Designing a minibinder against Peptidase E

How can a helical binder settle on a surface where oily and charged side chains lie side by side? This site on Peptidase E from Bacteroidota is built mostly of β-strands, which display aromatic rings and isoleucines among many acidic groups and a few lysines. Covering the nonpolar groups sheds water favorably, but covering a charge is costly unless it gains a partner.

The target, which may be a single domain of the protein: MKKSFLLGFILLLVFQANAHKFYTSITDINYNSNSNSLEIIMKFFIDDFELAIKEKYNQPISLSLDESDSLVEAYLDSGFKIFSKKKEYKSTYIGKEADKDYLWVYIEILNFKPKEENYIENKLLTEVFEDQTHQINFDFNSSMKTFTLSKGSPKAYLDIN

The starting minibinder, 77 residues long: SLEEIIEKLPESAQEKVRELFSIFKIHGVSEEKFEEILLELLEENNGNIEGLLSSLSKILIELFRARREEKEKEEAA

This is the structural model for those sequences.
Amino acid sequence: MKKSFLLGFILLLVFQANAHKFYTSITDINYNSNSNSLEIIMKFFIDDFELAIKEKYNQPISLSLDESDSLVEAYLDSGFKIFSKKKEYKSTYIGKEADKDYLWVYIEILNFKPKEENYIENKLLTEVFEDQTHQINFDFNSSMKTFTLSKGSPKAYLDIN
Amino acid sequence: SLEEIIEKLPESAQEKVRELFSIFKIHGVSEEKFEEILLELLEENNGNIEGLLSSLSKILIELFRARREEKEKEEAA
Repeated sequence: MKKSFLLGFILLLVFQANAHKFYTSITDINYNSNSNSLEIIMKFFIDDFELAIKEKYNQPISLSLDESDSLVEAYLDSGFKIFSKKKEYKSTYIGKEADKDYLWVYIEILNFKPKEENYIENKLLTEVFEDQTHQINFDFNSSMKTFTLSKGSPKAYLDIN
Repeated sequence: SLEEIIEKLPESAQEKVRELFSIFKIHGVSEEKFEEILLELLEENNGNIEGLLSSLSKILIELFRARREEKEKEEAA
């Protein structure tokens, strides 16, 4: 094989590895004014989430199995939090669904106080992936706001204005 | 058809609606029923795509809540 072909192939591999974000999650937060709650749907890569749970709890799991709900809930509680001033809201784990390469996770926060100073902290996966980001889409009464969280910037205000 | 309705949506929303349909289908919602839901939500939201996606997500969360409540009743019995 000529060195020019091998070098071109290696550069293509390196370019692909560095050209795009491998470690991104999406979180949709919807305010329900009738119940005064936040309804939250998260989308992760399954294998990334499985790795994080394995590393944190020393338990390899398959996230397509219902028996893994307790570890998923524990992991979410450890790294995904929403606060009013100094106090963390209680998150209610609703469930998860594995579909293709993605894990969908559903949680709810009751008694949300939209006029208080609220903020989100998301440190999920940042202990295993240095470049992990979280795109947060916050829908408050049809006013959409978008935030990006990372290991170096894991917090943002949930601005309702 | 469902595909015809999806193709009328903005391209960025088409993928998200297809992803949501895939999850609805796992919960036993037929293609025809999802099409009916989608059309109703489009009308209710007056074409607002962000409102449509938010409403679909809310329905999905309620499907999950109902399923979890049934499991909890069965385990307690």

All structures and binding changes here are computational predictions, not experimental observations.

The binder meets the target with its second helix, including positions 16 to 27, and its fourth, including positions 50 to 68. Each design is made from, and compared with, the best one so far, called the reference. Mutations are always in the binder.

1. What does Leu60Val do to the starting design, where this fourth-helix leucine rests against target Tyr106? It is predicted to weaken binding, and the binder can no longer be placed with confidence. Valine is shorter and less suited to a helix, so it may fail to reach the aromatic ring or may unsettle the backbone.

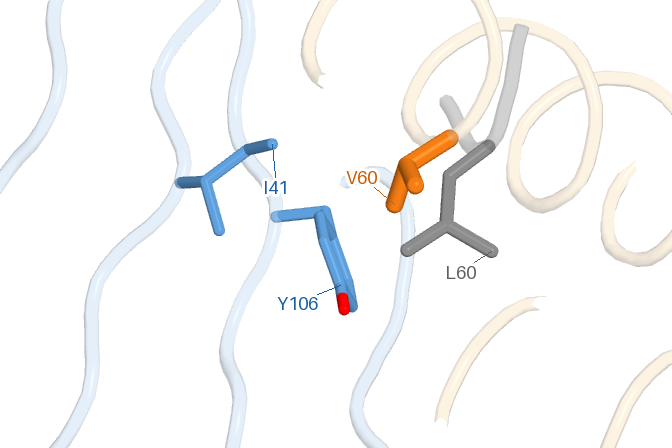
Leu60Val near target Ile41 and Tyr106, with the old side chain in gray, the new one in orange and target residues in blue. Throughout, dashed lines are the polar contacts of just the one model drawn; the text follows the consensus of the predictions, so the two can differ.

2. What happens with Ser57Gln, at a fourth-helix serine that only grazes target Asn30 and Ile41? The design ranks about the same and is not kept. The glutamine hydrogen-bonds to target Asp28 and Asn30 and lies against Asp28 and Ile41, while binder Lys71 gains a salt bridge to target Asp69. The cost of ordering and dehydrating a longer polar side chain may cancel these gains.

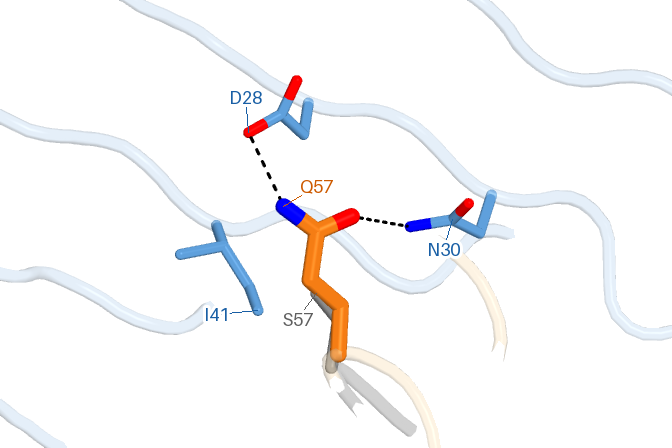
Ser57Gln with target Asp28, Asn30 and Ile41.

3. How does Ile23Tyr fare in the second helix, where the isoleucine nestles against target Glu97, Asp99 and Trp104? Computed binding goes down, and no reliable bound arrangement emerges. A plausible reading is that the space beside the tryptophan accommodates a compact aliphatic group more easily than a long phenolic ring.

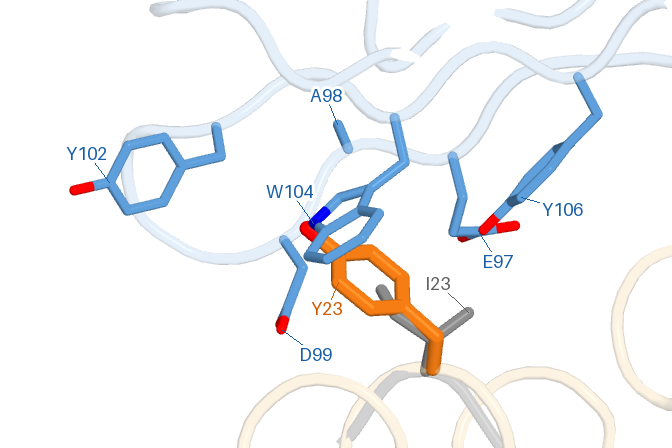
Ile23Tyr laid onto the reference pose, with target Glu97, Ala98, Asp99, Tyr102, Trp104 and Tyr106.

4. What if Ile23Pro is combined with Leu60Phe, changing both the isoleucine beside target Glu97, Asp99 and Trp104 and the leucine on target Tyr106? The pair is expected to hurt, and the binder's position becomes uncertain. Proline interrupts a helix's backbone hydrogen bonds and phenylalanine could crowd the interface, but their effects cannot be separated here.

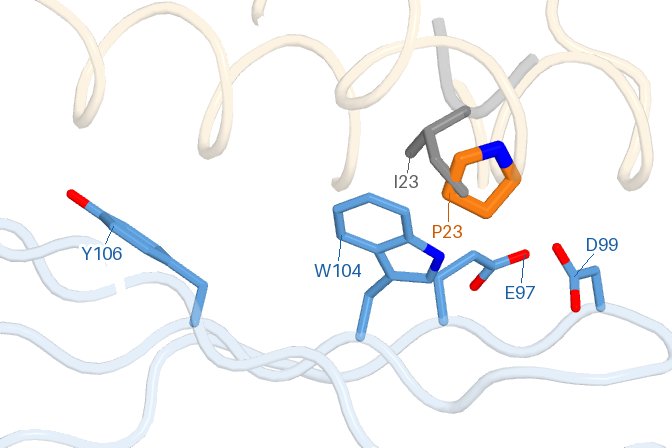
Ile23Pro with target Glu97, Asp99, Trp104 and Tyr106.

5. What comes of Glu62Ala, which removes a fourth-helix negative charge lying close to another on target Glu39? Computed binding is essentially unchanged, so the glutamate stays. The alanine makes no lasting contact with the target, although binder Leu20 now leans on target Trp104. Any repulsion between the acids is probably mild, perhaps because water screens it.

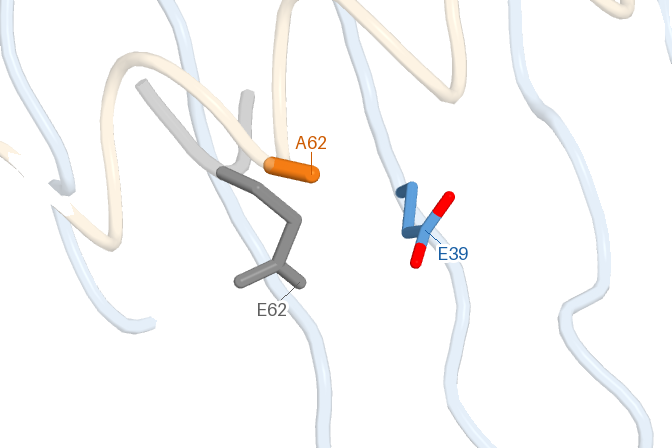
Glu62Ala with target Glu39.

6. How does the second helix respond to Glu19Leu, where the glutamate forms a salt bridge with target Lys43 and touches target Trp104? The mutation is predicted to be very damaging, leaving no dependable model of the complex. Leucine could in principle lie against the tryptophan, but it offers the lysine no opposite charge, which suggests that the salt bridge matters.

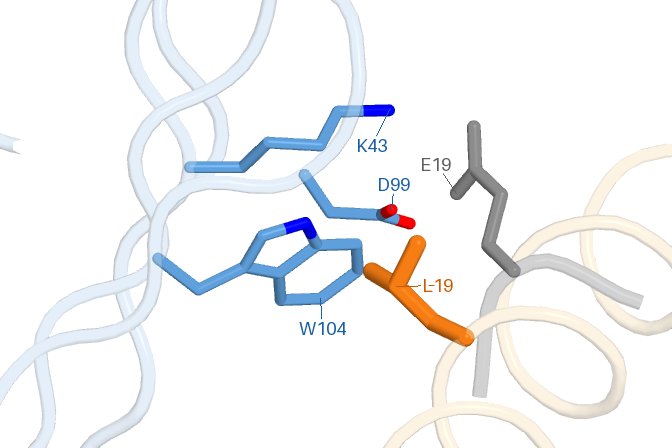
Glu19Leu laid onto the reference pose, with target Lys43, Asp99 and Trp104.

7. What happens when Glu19Leu comes with Leu60Ile, replacing the acid beside target Lys43 and Trp104 and reshaping the side chain on target Tyr106? This design ranks far worse than the reference, and its placement is unresolved. Glu19Leu alone produces a large drop, so the lost charge pair could be explanation enough, and little can be learned about isoleucine at position 60.

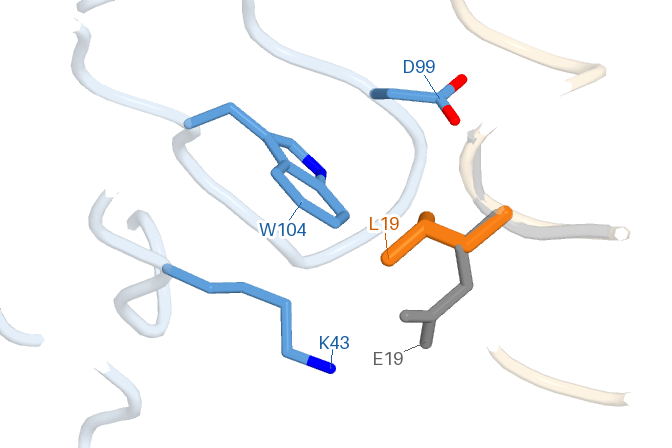
Glu19Leu from the double mutant laid onto the reference pose, with target Lys43, Asp99 and Trp104.

8. What does Ser54Asn change, given that this fourth-helix serine hydrogen-bonds to target Asn30 and Asp139? It is predicted to be tolerated, with no real gain, and is not carried forward. The asparagine keeps a hydrogen bond to Asp139 and simply rests against Asn30. An amide seems an adequate substitute for a hydroxyl in this polar patch.

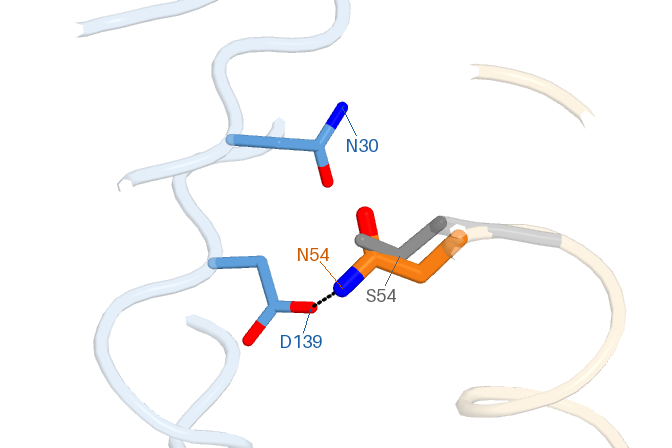
Ser54Asn with target Asn30 and Asp139.

9. What about Ser54Arg, which puts a long, positive side chain in place of the serine bonded to target Asn30 and Asp139? The ranking hardly moves, and the starting design remains the reference. The arginine lies against Asp139 and forms a salt bridge with it, but the bond to Asn30 is gone. The charge pair may do no more than repay the serine's lost hydrogen bonds.

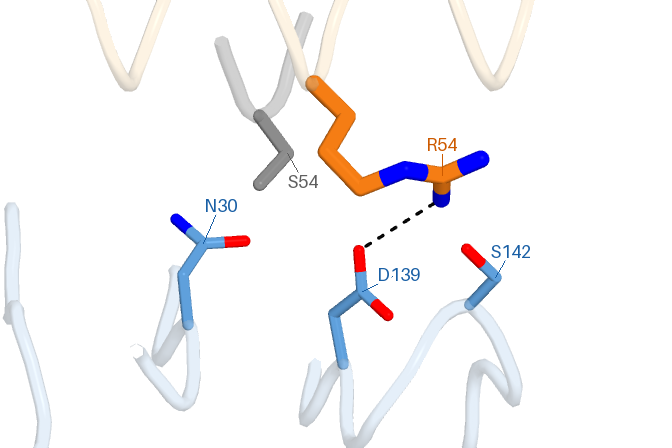
Ser54Arg with target Asn30, Asp139 and Ser142.

10. How does Glu19Trp fare, bringing a large ring to the position that pairs with target Lys43 and contacts target Trp104? Computed binding goes down sharply, and no trustworthy pose is found. Both an aliphatic and an aromatic replacement have now done badly, so the likely common cause is the missing carboxylate opposite the lysine.

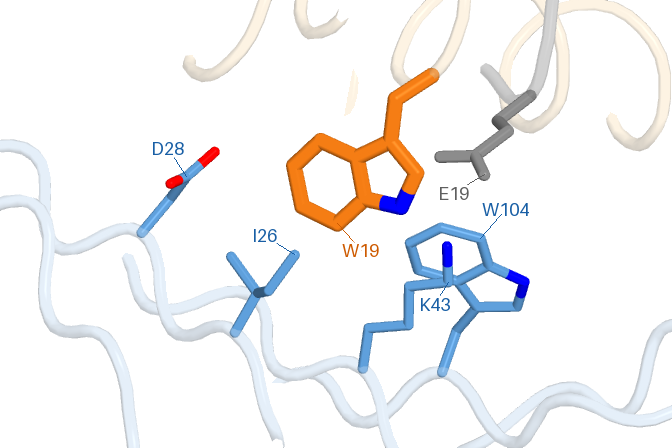
Glu19Trp with target Ile26, Asp28, Lys43 and Trp104.

11. What does Leu20Phe do, at a second-helix leucine that only brushes target Trp104? It is predicted to strengthen binding greatly, and this design becomes the reference. The phenylalanine packs against Trp104. Binder Glu19 leaves that ring to touch and hydrogen-bond with target Tyr102, and binder Ile23 gains a backbone hydrogen bond to target Asp99. Meanwhile, binder Lys16 loses its salt bridge to target Asp28, and binder Ile26 parts from target Glu97. The larger, flat side chain probably covers tryptophan surface that leucine scarcely reaches, and together with the new hydrogen bonds this seems to outweigh the losses.

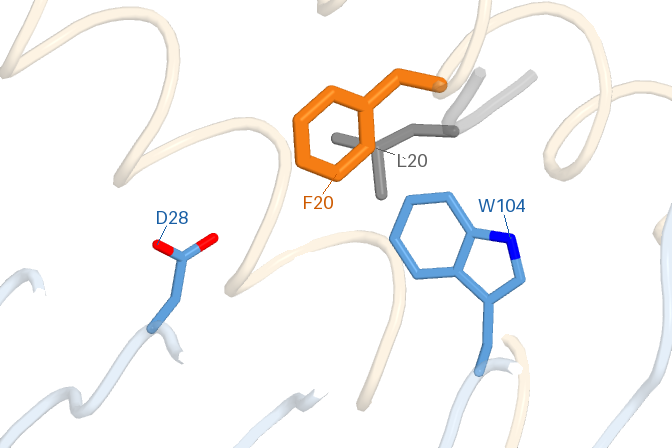
Leu20Phe with target Asp28 and Trp104.

12. What follows from Lys58Ser together with Leu60Val in the fourth helix? In the new reference, the lysine touches target Asn30 and forms a salt bridge with Asp139, while the leucine sits among target Ile41, Trp104 and Tyr106. The combination is expected to hurt badly, and the bound geometry becomes uncertain. Leu60Val was already unfavorable in the starting design. Losing the salt bridge may add to the harm, though Lys58Ser is not tested alone.

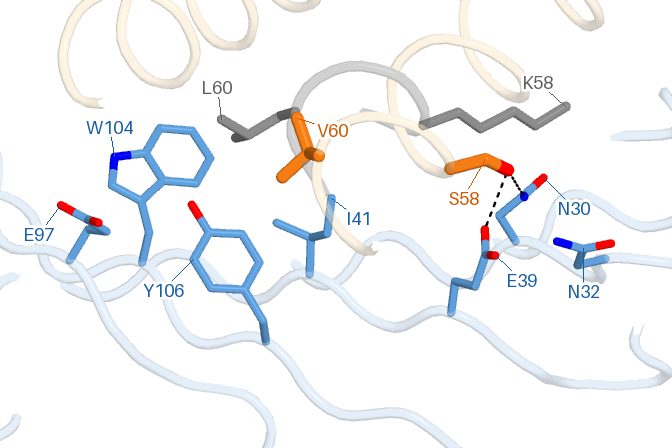
Leu60Val and Lys58Ser with target Asn30, Asn32, Glu39, Ile41, Glu97, Trp104 and Tyr106.

13. What follows from Glu19Asp together with Ile26Lys in the second helix? The glutamate pairs with target Lys43 and both touches and hydrogen-bonds to Tyr102, while the isoleucine lies against target Asp99. Computed binding goes up, and both mutations join Phe20 in the reference. Binder Asp19 keeps the salt bridge but gives up Tyr102, and binder Lys26 hydrogen-bonds to the backbone of target Ala98. Elsewhere, binder Ser22 meets target Lys100, binder Ser57 shifts its hydrogen bond from target Asp28 to Asn30, and binder Ile23 loses its backbone bond to target Asp99. A shorter acid apparently still satisfies Lys43, and lysine may suit the acidic surroundings of Ala98, but neither mutation can take the credit alone.

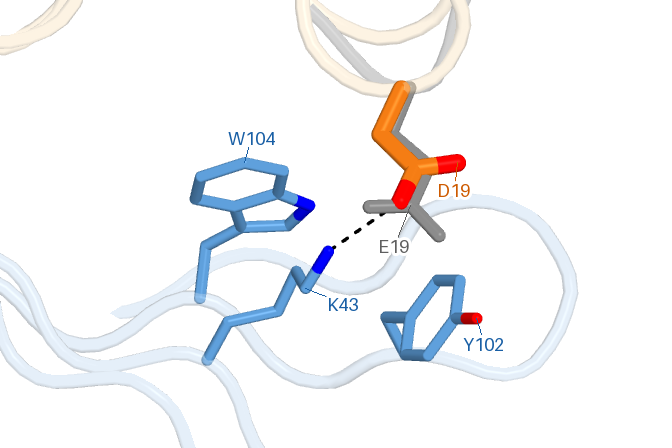
Glu19Asp with target Lys43, Tyr102 and Trp104.

14. How do Ile23Asn and Arg65His fare together? The isoleucine contacts target Glu97, Asp99 and Trp104, and the fourth-helix arginine forms salt bridges with target Glu39 and Glu108 while lying on Ile94. The design ranks far worse, with no convincing placement on the target. Asparagine is probably a poor nonpolar partner for the tryptophan, and the shorter, mostly neutral histidine is unlikely to sustain the salt bridges. Either or both could be responsible.

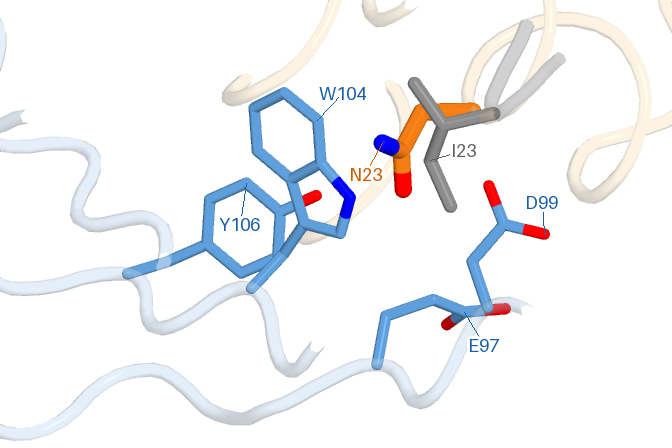
Ile23Asn with target Glu97, Asp99, Trp104 and Tyr106.

15. What does Ser54Arg do in the present reference, where the serine hydrogen-bonds to target Asn30 and Asp139 and also rests on the latter? This time it is predicted to weaken binding. The arginine touches both residues and forms a salt bridge with Asp139, and binder Asp19 gains contact with target Trp104. However, binder Ser57 loses its contact with target Asp28 and its hydrogen bond to Asn30, and binder Lys58 also leaves Asn30. The bulky arginine seems to disturb its neighbors' contacts in this setting, which could explain why it was neutral earlier and is costly now.

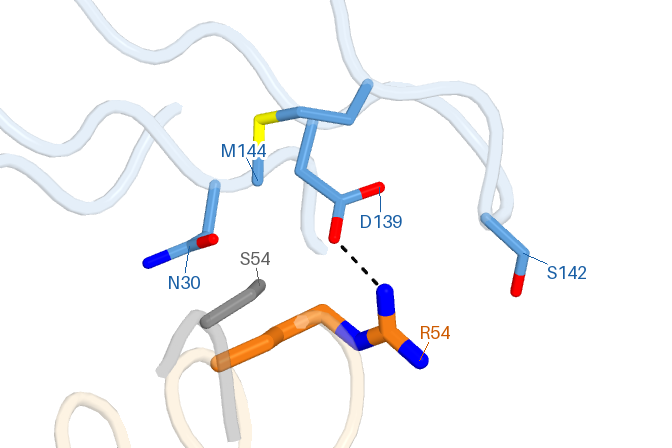
Ser54Arg with target Asn30, Asp139, Ser142 and Met144.

16. What happens with Ile23Val, which trims a carbon from the side chain against target Glu97, Asp99 and Trp104? Computed binding stays about level, and the reference keeps isoleucine. Valine holds the same contacts, and binder Phe64 gains one with target Lys96. A compact, branched, nonpolar shape appears to matter more here than the extra carbon.

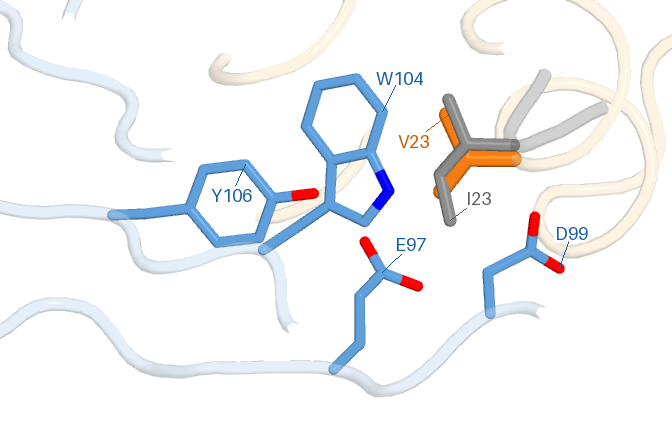
Ile23Val with target Glu97, Asp99, Trp104 and Tyr106.

17. What comes of Lys16Arg, at a second-helix lysine that now only skims target Ile26 and Gln135? The mutation is predicted to be advantageous and enters the reference. The arginine lies against target Ile26 and restores the salt bridge to target Asp28 that was lost with Leu20Phe. Since the charge is unchanged, the gain probably reflects arginine's longer reach and broad guanidinium group.

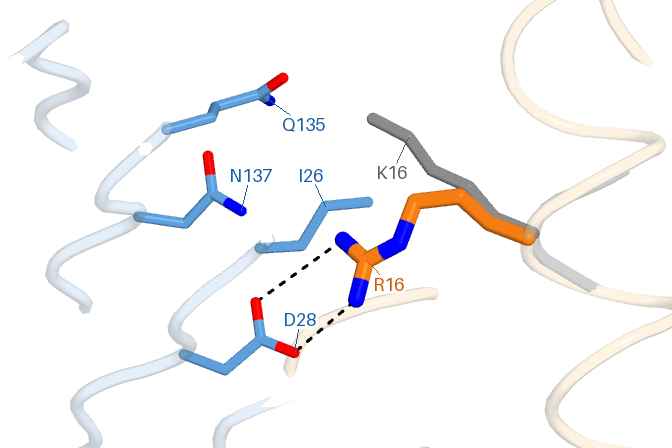
Lys16Arg with target Ile26, Asp28, Gln135 and Asn137.

18. What if Ile23Glu is paired with Arg68Trp? The isoleucine sits against target Glu97, Asp99 and Trp104, while the fourth-helix arginine rests on target Ile94 and hydrogen-bonds to its backbone. Computed binding falls steeply, and the binder adopts a different pose. Binder Glu23 now touches target Thr92, Glu108 and Leu110, with its charge close to that of Glu108, and binder Trp68 lands on target Asp28, Asn30, Glu39 and Ile41. An acid at position 23 may be repelled from the original acidic site, but the tryptophan could also drive the move.

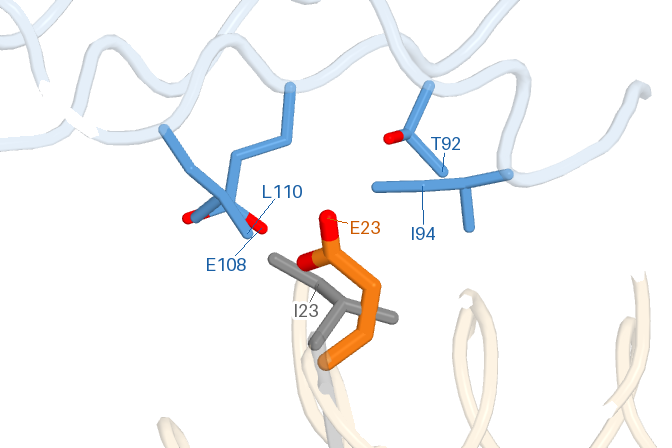
Ile23Glu, with the reference binder laid onto the new pose, beside target Thr92, Ile94, Glu108 and Leu110.

The best design overall is design 17, which carries Lys16Arg, Glu19Asp, Leu20Phe and Ile26Lys. It ranks far better than the start, and its interface is predicted with confidence.

Its sequence: SLEEIIEKLPESAQERVRDFFSIFKKHGVSEEKFEEILLELLEENNGNIEGLLSSLSKILIELFRARREEKEKEEAA

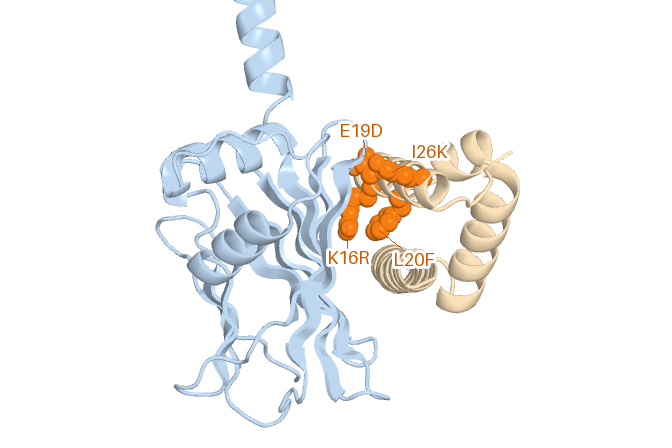
The whole final complex, with the target in pale blue, the binder in pale orange and the side chains that differ from the start as orange spheres.

For this target, the predictions favor a closely fitted nonpolar center over Trp104, Tyr106 and Ile41. Phenylalanine at binder position 20 gives the largest predicted gain. Position 23 suits isoleucine or valine, and position 60 prefers leucine to valine. Binder Ile61 and Phe64 extend the modelled packing toward target Ile94, although neither is varied.

Around that center, the predictions favor complementary charges: an acid at binder position 19 for target Lys43, and arginine at 16 for target Asp28. Binder Lys26, by the backbone of target Ala98, is supported only in combination with Asp19. Binder Lys58 pairs with target Asp139, binder Arg65 with target Glu39 and Glu108, and binder Arg68 bonds to the backbone of target Ile94. These seem worth keeping, though each is changed only alongside another mutation. Small serines suffice at positions 54 and 57, where longer polar side chains bring no predicted gain.

The predictions argue against a nonpolar residue at 19, a bulky ring at 23, and arginine at 54 where it displaces its neighbors' contacts. Proline, asparagine and glutamate at 23 also look risky, on the weaker evidence of paired mutations.